Nanobody changes at the edge of a YncE family protein

The starting design is a nanobody (VHH) modelled against a YncE family protein from Streptomyces, whose sequence here may cover just one domain.

Target: MTPDGRRLYVTDQLGTVSVVDTATGKVTGGPIPVGWHPKDVAVSPDGRRAYVTGEGSDSLSVIDTSTNKVTDTIYVHQPTRIALTPDGRHAWITQFWGGLVWVIDF

Starting design: QVQLVESGGGSAQPGGSLRLSCAVSGSDFIVEYAGWFRQAPGKQRELVARIIRRDDSINYADSVKGRFTISRDNGWNTVYLQSNSLKPEDSAVYYCNVPALLPGLPIVRNYWGQGTQVTVSS

The two are predicted to dock like this:
Amino acid sequence: MTPDGRRLYVTDQLGTVSVVDTATGKVTGGPIPVGWHPKDVAVSPDGRRAYVTGEGSDSLSVIDTSTNKVTDTIYVHQPTRIALTPDGRHAWITQFWGGLVWVIDF
Amino acid sequence: QVQLVESGGGSAQPGGSLRLSCAVSGSDFIVEYAGWFRQAPGKQRELVARIIRRDDSINYADSVKGRFTISRDNGWNTVYLQSNSLKPEDSAVYYCNVPALLPGLPIVRNYWGQGTQVTVSS
């Protein structure tokens, strides 16, 4: 969910993200193509980026929330959960197998 | 602690070539992949080329396919970007990025170099 509470970025299992207007419950954006088997979404503290873990494609997709386009794809092996630091400068991402955690400096 | 130092930047004419190097040093570590990124003034940093340790797969940005070649030494101590057929659009600061697993921790952390300037005259 964006920090202003107005938009929700929702994954589907087919590799897209939809944007839902929280006031109306209607889809207002997407489908945004992301990596295979998206597992989690985190929105930056400033609301300008959304990050999507694509477990099946070894990817972290970076979405510009003003355009709803993927602007960067970062390699992360089998990413599942994502959490951002409060300043939005780092992501902590769990790997599905092997018990590893990835720390991505943006 | 892992340190990355880029070198090999400079000026080139259109159609020219430069070979960029990224020296990777530090304590015992295992590289997960190595990548070259670039950033022109006022633009976002973009991936140029990446090579993944797990399977040696290589990805190139569409804008550099057929012109740039990423490679590495056997020990992953140096990563190269051979940049041929250079265009003015290739002018940028080029950064090396290396996610690495440090011994004793279940954490992979990415590291960035300080960058090397590539300038292609128009």

Numbering is sequential along each chain, not by an antibody scheme. All structures and binding effects here are model predictions, and experiments could show something different.

The binder's CDR3 lies alongside a target strand. Pro106, Val108 and Asn110 make backbone hydrogen bonds with target Val101 and Val103, Arg109 forms a salt bridge with target Asp105, and framework Trp112 bonds to that aspartate's backbone. Glu32, Pro99 and Val108 rest against target Trp102. Nearby, Tyr33, Arg50 and Ile52 gather around target Tyr75, and Arg54 meets target His77.

Each trial changes the working design, the best so far, and is compared with it. Residues belong to the binder unless marked as the target's.

1. What do P103I and P106R do in CDR3? Prediction: The pair is predicted to be beneficial and is carried forward. Position 103 has no lasting target contact before or after. Pro106 offered a backbone bond to target Val101, whereas arginine lies against target Leu100 and hydrogen-bonds to the backbone of target Gly98. That reach may explain the gain, though removing prolines could also alter the loop.

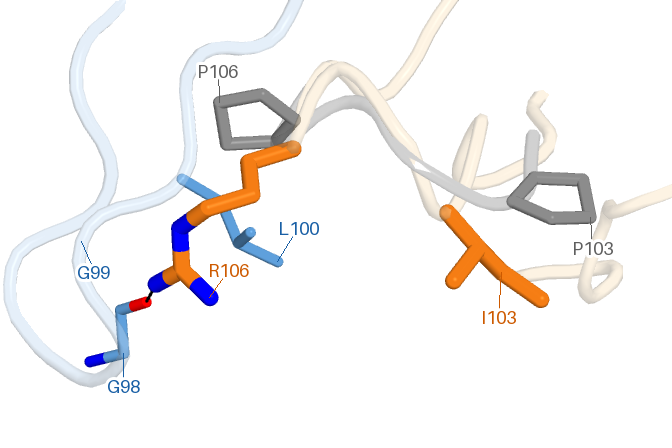
P106R and P103I near target Gly98, Gly99 and Leu100, with old side chains gray, new ones orange and target residues blue. Only one of the repeated predictions is pictured each time, with dashes for its possible hydrogen bonds; only those that persist from model to model count as bonds in the text.

2. How do I107L and V108A fare along the paired strand? Prediction: They are predicted to be strongly deleterious, with no reliable binding position. Ile107 only grazed the target, but Val108 paired with its backbone and covered target Trp102. Both changes remove β-branched side chains, which favor strands, so the pairing may suffer.

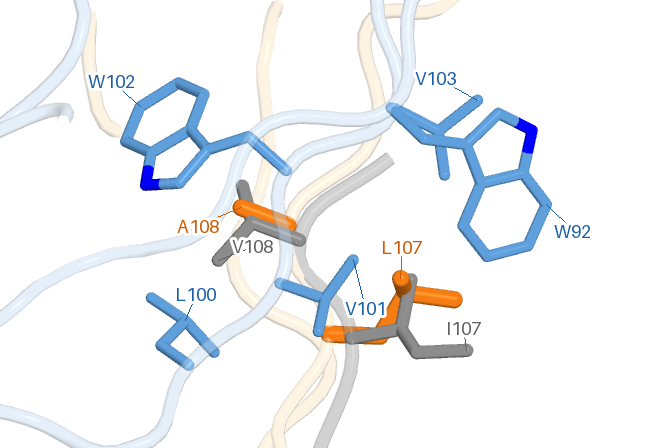
V108A and I107L beside target Trp92 and Leu100 through Val103.

3. What follows from P99F and N110Y in CDR3? Prediction: The combination is predicted to be deleterious. Phe99 adds target Ile104 to proline's contact with target Trp102. Tyr110, however, only skims the strand, giving up asparagine's bonds to the backbone of target Val103 and Asp105, which may outweigh the added packing. The contacts of Glu32, Arg50 and Trp112 also go.

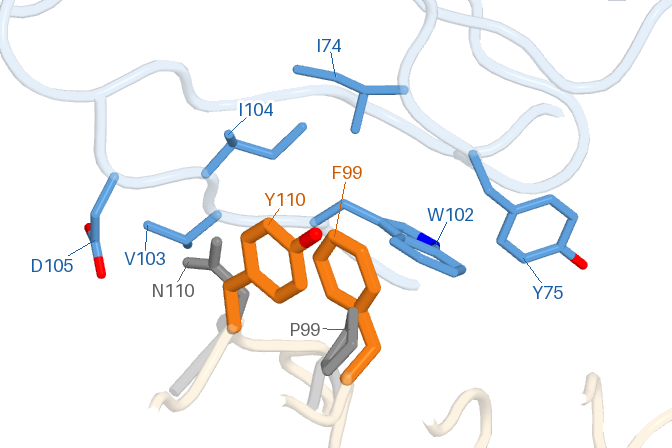
N110Y and P99F with target Ile74, Tyr75 and Trp102 through Asp105.

4. And L101P with V108I? Prediction: A deleterious effect is expected, and the binder's placement becomes uncertain. Leu101 leaned on target Leu100, and Val108 on target Trp102. Proline could distort CDR3, or the larger isoleucine could crowd the interface.

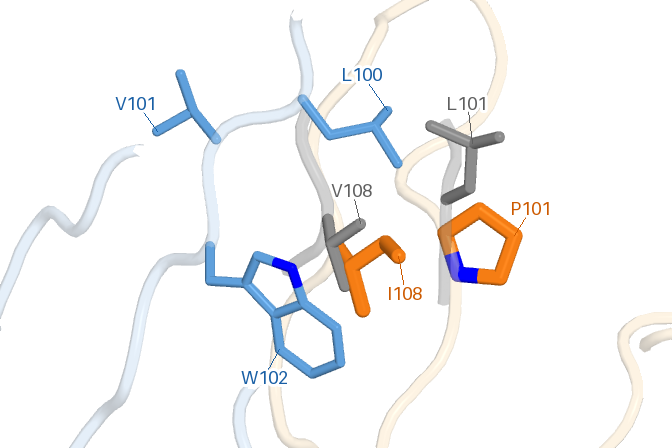
V108I and L101P near target Leu100, Val101 and Trp102.

5. What about I52T in CDR2 and N110G in CDR3? Prediction: These are predicted to be highly deleterious, leaving no dependable model of the complex. Threonine offers target Tyr75 less nonpolar surface than isoleucine did, and flexible glycine may loosen the strand end where Asn110 held target Val103 through Asp105.

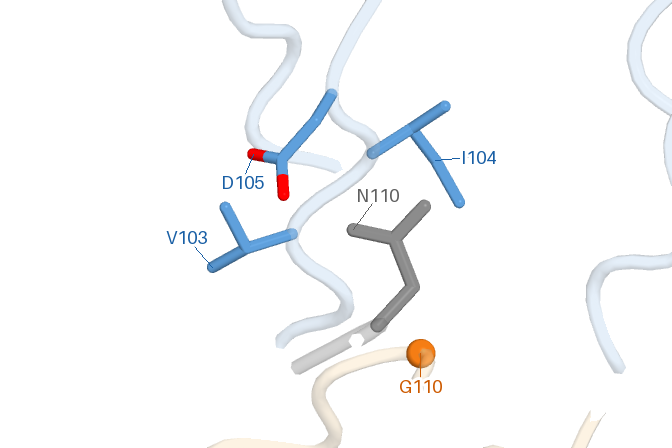
N110G beside target Val103, Ile104 and Asp105.

6. How does the design respond to R50H and V108P? Prediction: The pair is predicted to be severely deleterious, and the binder finds no settled position. Arg50 lay against target Tyr75. Proline lacks the backbone NH that Val108 uses in pairing with target Val101 and Val103, a likely cause, although the histidine may contribute.

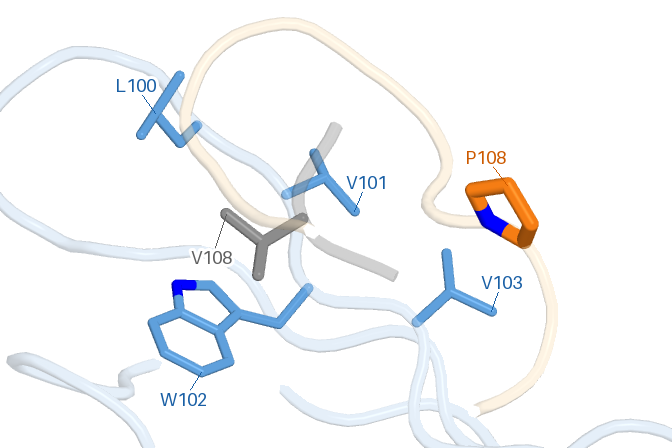
V108P laid onto the earlier design's pose, with target Leu100 through Val103.

7. What happens when P99F comes with N110R? Prediction: This is predicted to be strongly beneficial, and both changes enter the working design. Phe99 reaches beyond target Trp102 to target Tyr75 and Ile104, while Ile107 gains target Trp92. Arg110 keeps only asparagine's bond to the backbone of target Asp105, and Glu32, Arg50 and Trp112 lose their contacts. Only position 110 differs from trial 3, so arginine is favored over tyrosine there, perhaps because it is flexible and positive beside an aspartate.

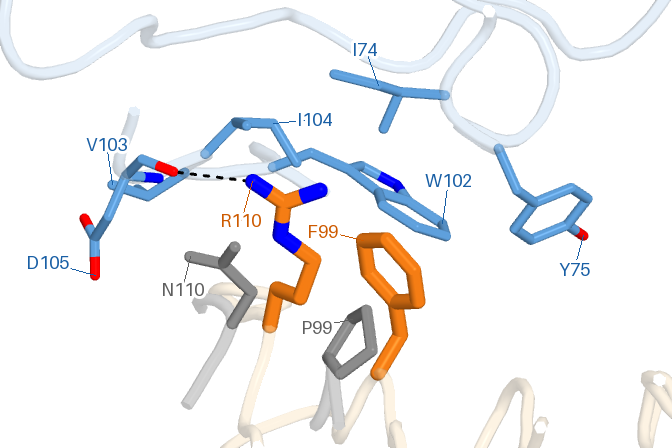
N110R and P99F with target Ile74, Tyr75 and Trp102 through Asp105.

8. What is the effect of F99Y and L101V? Prediction: They are predicted to be deleterious. Tyr99 gains a hydrogen bond to the backbone of target Tyr75 but leaves target Ile104. Valine still touches target Leu100, as leucine did, yet Arg106 loses its hold on target Gly98 and Leu100. New contacts from Arg54 and Val108 apparently do not make up for this.

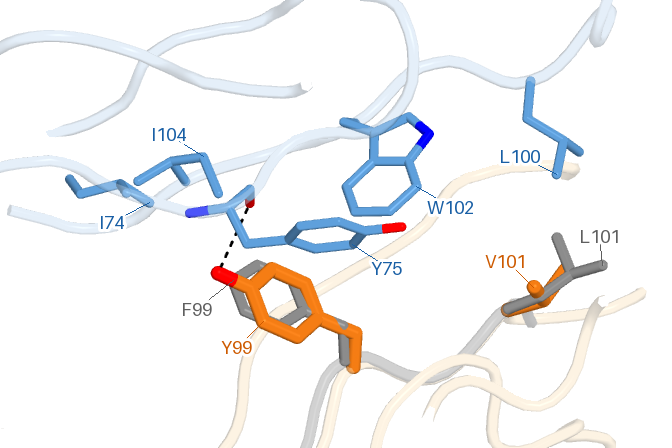
F99Y and L101V among target Ile74, Tyr75, Leu100, Trp102 and Ile104.

9. Where do D56G in CDR2 and L102I in CDR3 lead? Prediction: Together they are predicted to be neutral and are not kept. Neither position engages the target steadily with either side chain, which probably explains the tolerance. Phe99 slips away from target Tyr75 at no evident cost.

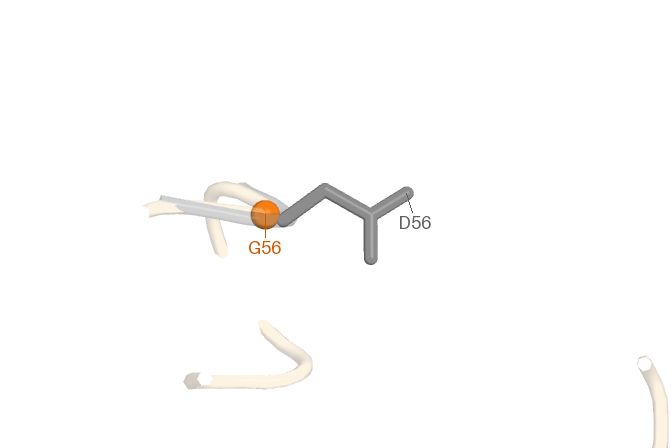
D56G, with no target residue close enough to be drawn.

10. What if D56G accompanies R54Y in CDR2? Prediction: The expected effect is neutral, so the working design stands. Tyr54 lies against target His77 as arginine did, but cannot keep its salt bridge to target Asp58, suggesting that this bridge is dispensable. Position 56 stays clear of the target.

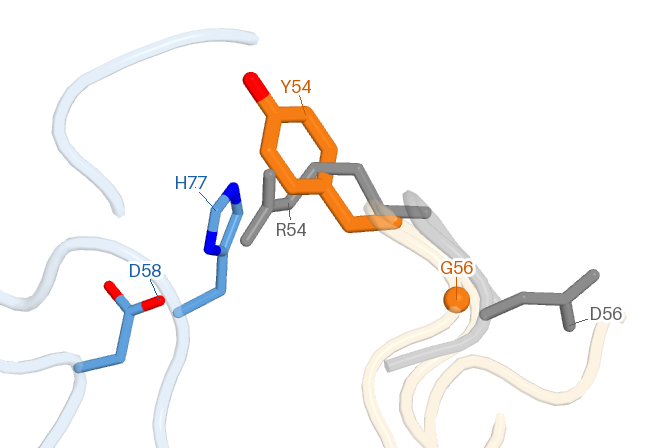
R54Y and D56G near target Asp58 and His77.

11. How do I52Y and F99I turn out? Prediction: They are predicted to be very deleterious, with no trustworthy arrangement of the complex. Both original residues touched target Tyr75. Tyrosine may be too bulky at 52, and isoleucine may fail to span target Tyr75, Trp102 and Ile104 as the Phe99 ring did.

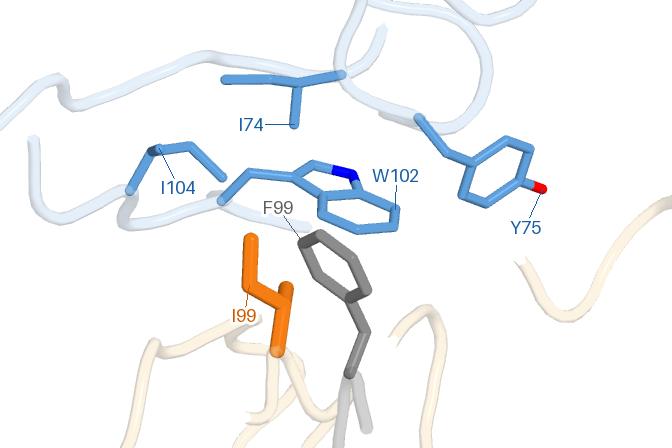
F99I with target Ile74, Tyr75, Trp102 and Ile104.

12. What comes of R106P and R110N, which restore starting residues? Prediction: The reversal is predicted to be strongly deleterious. Pro106 keeps the backbone bond to target Val101 but loses target Gly98 and Leu100. Asn110 recovers its contacts with target Val103 and Ile104, while Ile107 leaves target Trp92 and Val103, and Phe99 leaves target Tyr75. Closer contact at 110 evidently need not mean a better design.

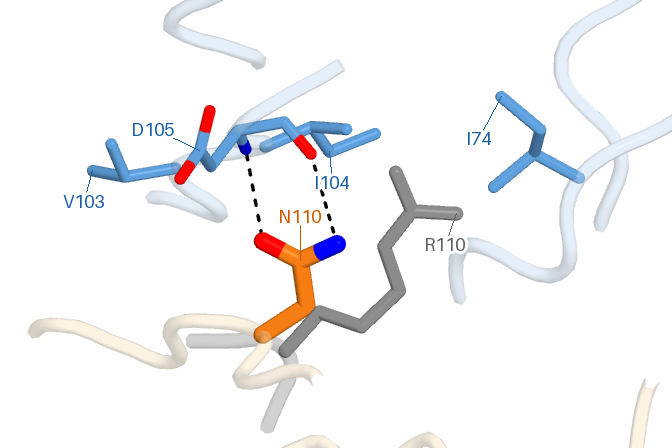
R110N beside target Ile74, Val103, Ile104 and Asp105.

13. What do V108L and R110K bring? Prediction: A large deleterious effect is predicted, and the binding position becomes unclear. Leucine branches differently from valine and may sit poorly against target Trp102. Lysine retains the charge near target Asp105 but lacks arginine's broad hydrogen-bonding group. Either could be responsible.

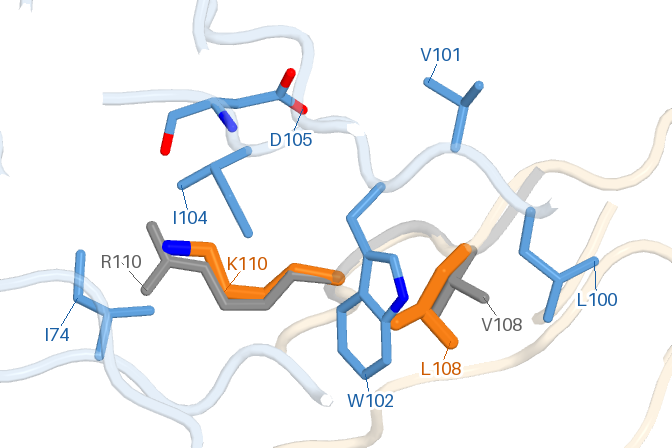
V108L and R110K laid onto the earlier design's pose, with target Ile74, Leu100, Val101, Trp102, Ile104 and Asp105.

14. And R106P alongside I107L? Prediction: This pair is predicted to be deleterious. Proline again forfeits target Gly98 and Leu100, and Leu107 touches target Val101 instead of target Trp92 and Val103. These losses seem to outweigh a new salt bridge from Arg110 to target Asp105.

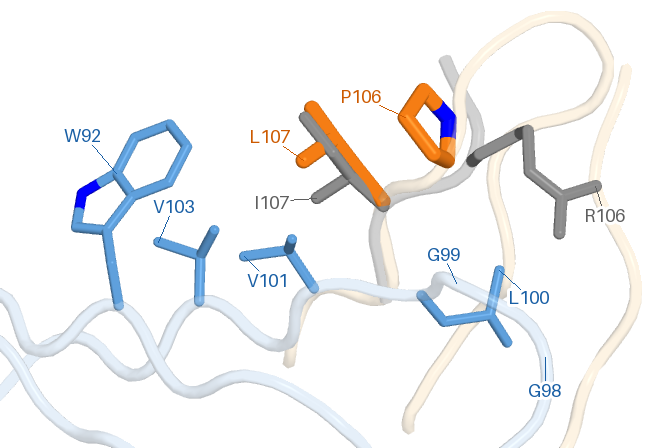
R106P and I107L with target Trp92, Gly98 through Val101, and Val103.

15. How do Y33R in CDR1 and R109K in CDR3 affect the design? Prediction: They are predicted to be highly deleterious, and no convincing placement emerges. Arginine replaces an aromatic neighbor of target Tyr75 with a charged one. Lysine could in principle keep Arg109's salt bridge to target Asp105, but may cover target Val103 less well.

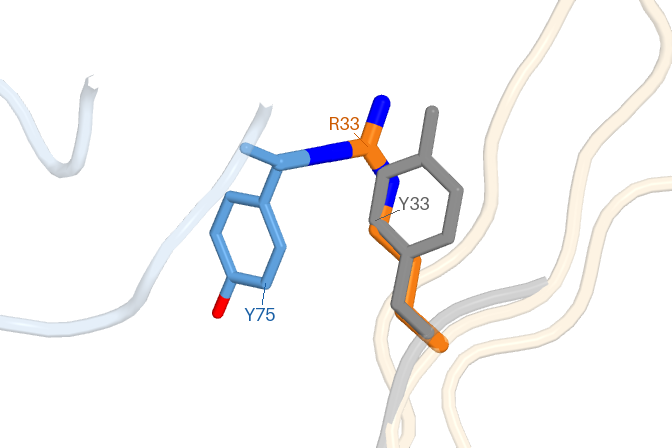
Y33R beside target Tyr75.

16. What results from L102I and R109Y? Prediction: The pair is predicted to be beneficial and joins the working design. Position 102 still makes no steady contact. Tyr109 rests on target Val103 as arginine did, Arg110 takes over the salt bridge to target Asp105, and Phe99 loses target Tyr75. Since L102I was part of a neutral pair in trial 9, the ring against the nonpolar valine is the likelier source of the gain.

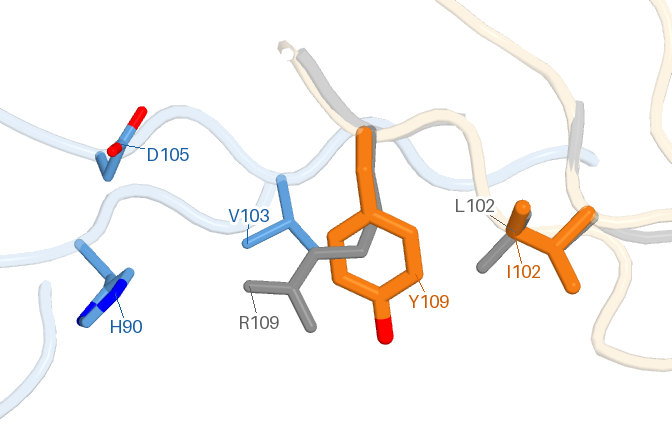
R109Y and L102I near target His90, Val103 and Asp105.

17. What about I52V with R106L? Prediction: These changes are predicted to be deleterious. The smaller Val52 still meets target Tyr75. Leu106 preserves the contacts with target Leu100 and Val101, but its side chain cannot hydrogen-bond to target Gly98. That bond may matter, though the loss could also come from position 52.

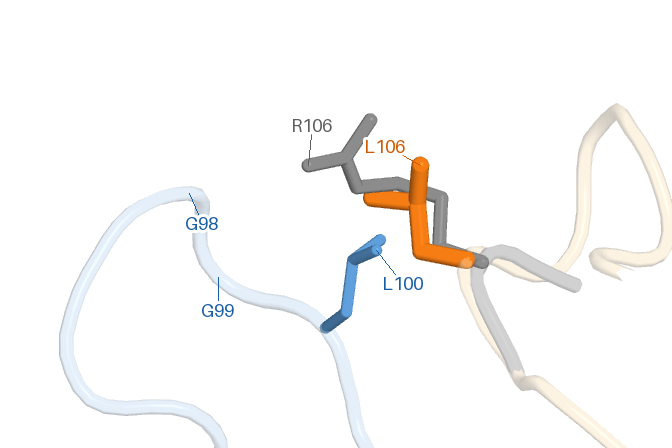
R106L with target Gly98, Gly99 and Leu100.

18. How does the design take Y33A and V108S? Prediction: The outcome is predicted to be strongly deleterious. Ala33 still touches target Tyr75, now joined by Arg50, and Ser108 keeps valine's backbone pairing and contact with target Trp102. Both are smaller, so they probably bury less of these rings. Arg54 also loses its bond to target His77, Leu101 leaves target Leu100, and Arg106 unpairs from target Val101.

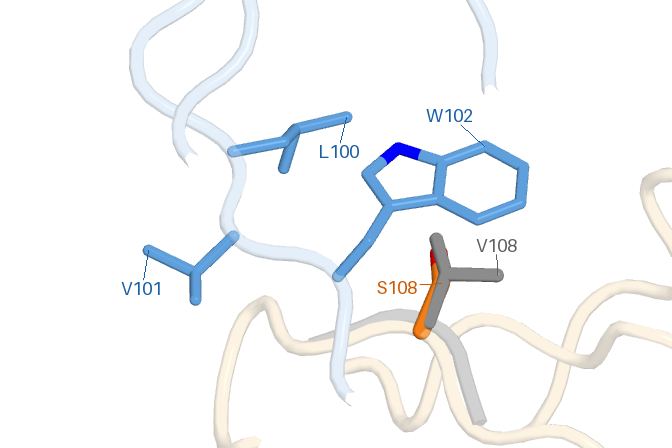
V108S beside target Leu100, Val101 and Trp102.

19. What follows from R54H and F99T? Prediction: They are predicted to be very deleterious. His54 stays against target His77 but lacks arginine's hydrogen bonds to it and to target Tyr75. Thr99 retains target Trp102 while losing target Ile74 and Ile104, though Arg110 now touches the latter. Because R54Y was tolerated in trial 10, the missing ring at 99 is the stronger suspect.

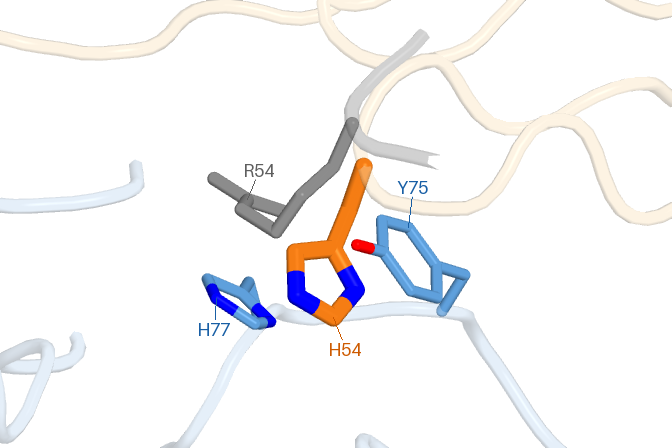
R54H near target Tyr75 and His77.

The best design overall comes from trial 16 and carries P99F, L102I, P103I, P106R, R109Y and N110R. Its interface is confidently modelled, and it is predicted to be far better than the start.

Final design: QVQLVESGGGSAQPGGSLRLSCAVSGSDFIVEYAGWFRQAPGKQRELVARIIRRDDSINYADSVKGRFTISRDNGWNTVYLQSNSLKPEDSAVYYCNVFALIIGLRIVYRYWGQGTQVTVSS

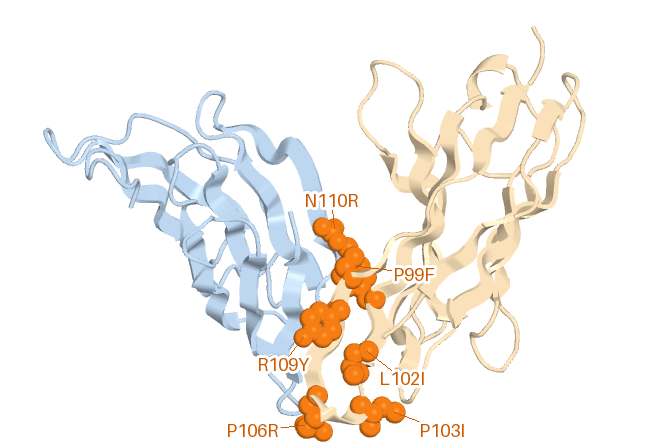
The whole final complex, with the target pale blue, the binder pale orange and side chains that differ from the start as orange spheres.

The predictions favor a CDR3 that pairs with the target strand at Val101 and Val103 and covers the nonpolar surface around it. That means valine at 108 against target Trp102, phenylalanine at 99 across target Ile74, Trp102 and Ile104, isoleucine at 107 by target Trp92, leucine at 101 by target Leu100, and tyrosine at 109 over target Val103. Arginines suit the two ends, with 106 reaching the backbone of target Gly98 and 110 meeting target Asp105. Tyr33 and Ile52 are best retained around target Tyr75, while positions 54, 56 and 102 appear more forgiving.

The predictions argue against replacing Val108, shrinking Phe99 or adding a hydroxyl to it, putting proline in the paired strand, and trading Arg106 for a nonpolar residue or Arg110 for tyrosine. Since the changes came in pairs, most of these single-position preferences remain inferences.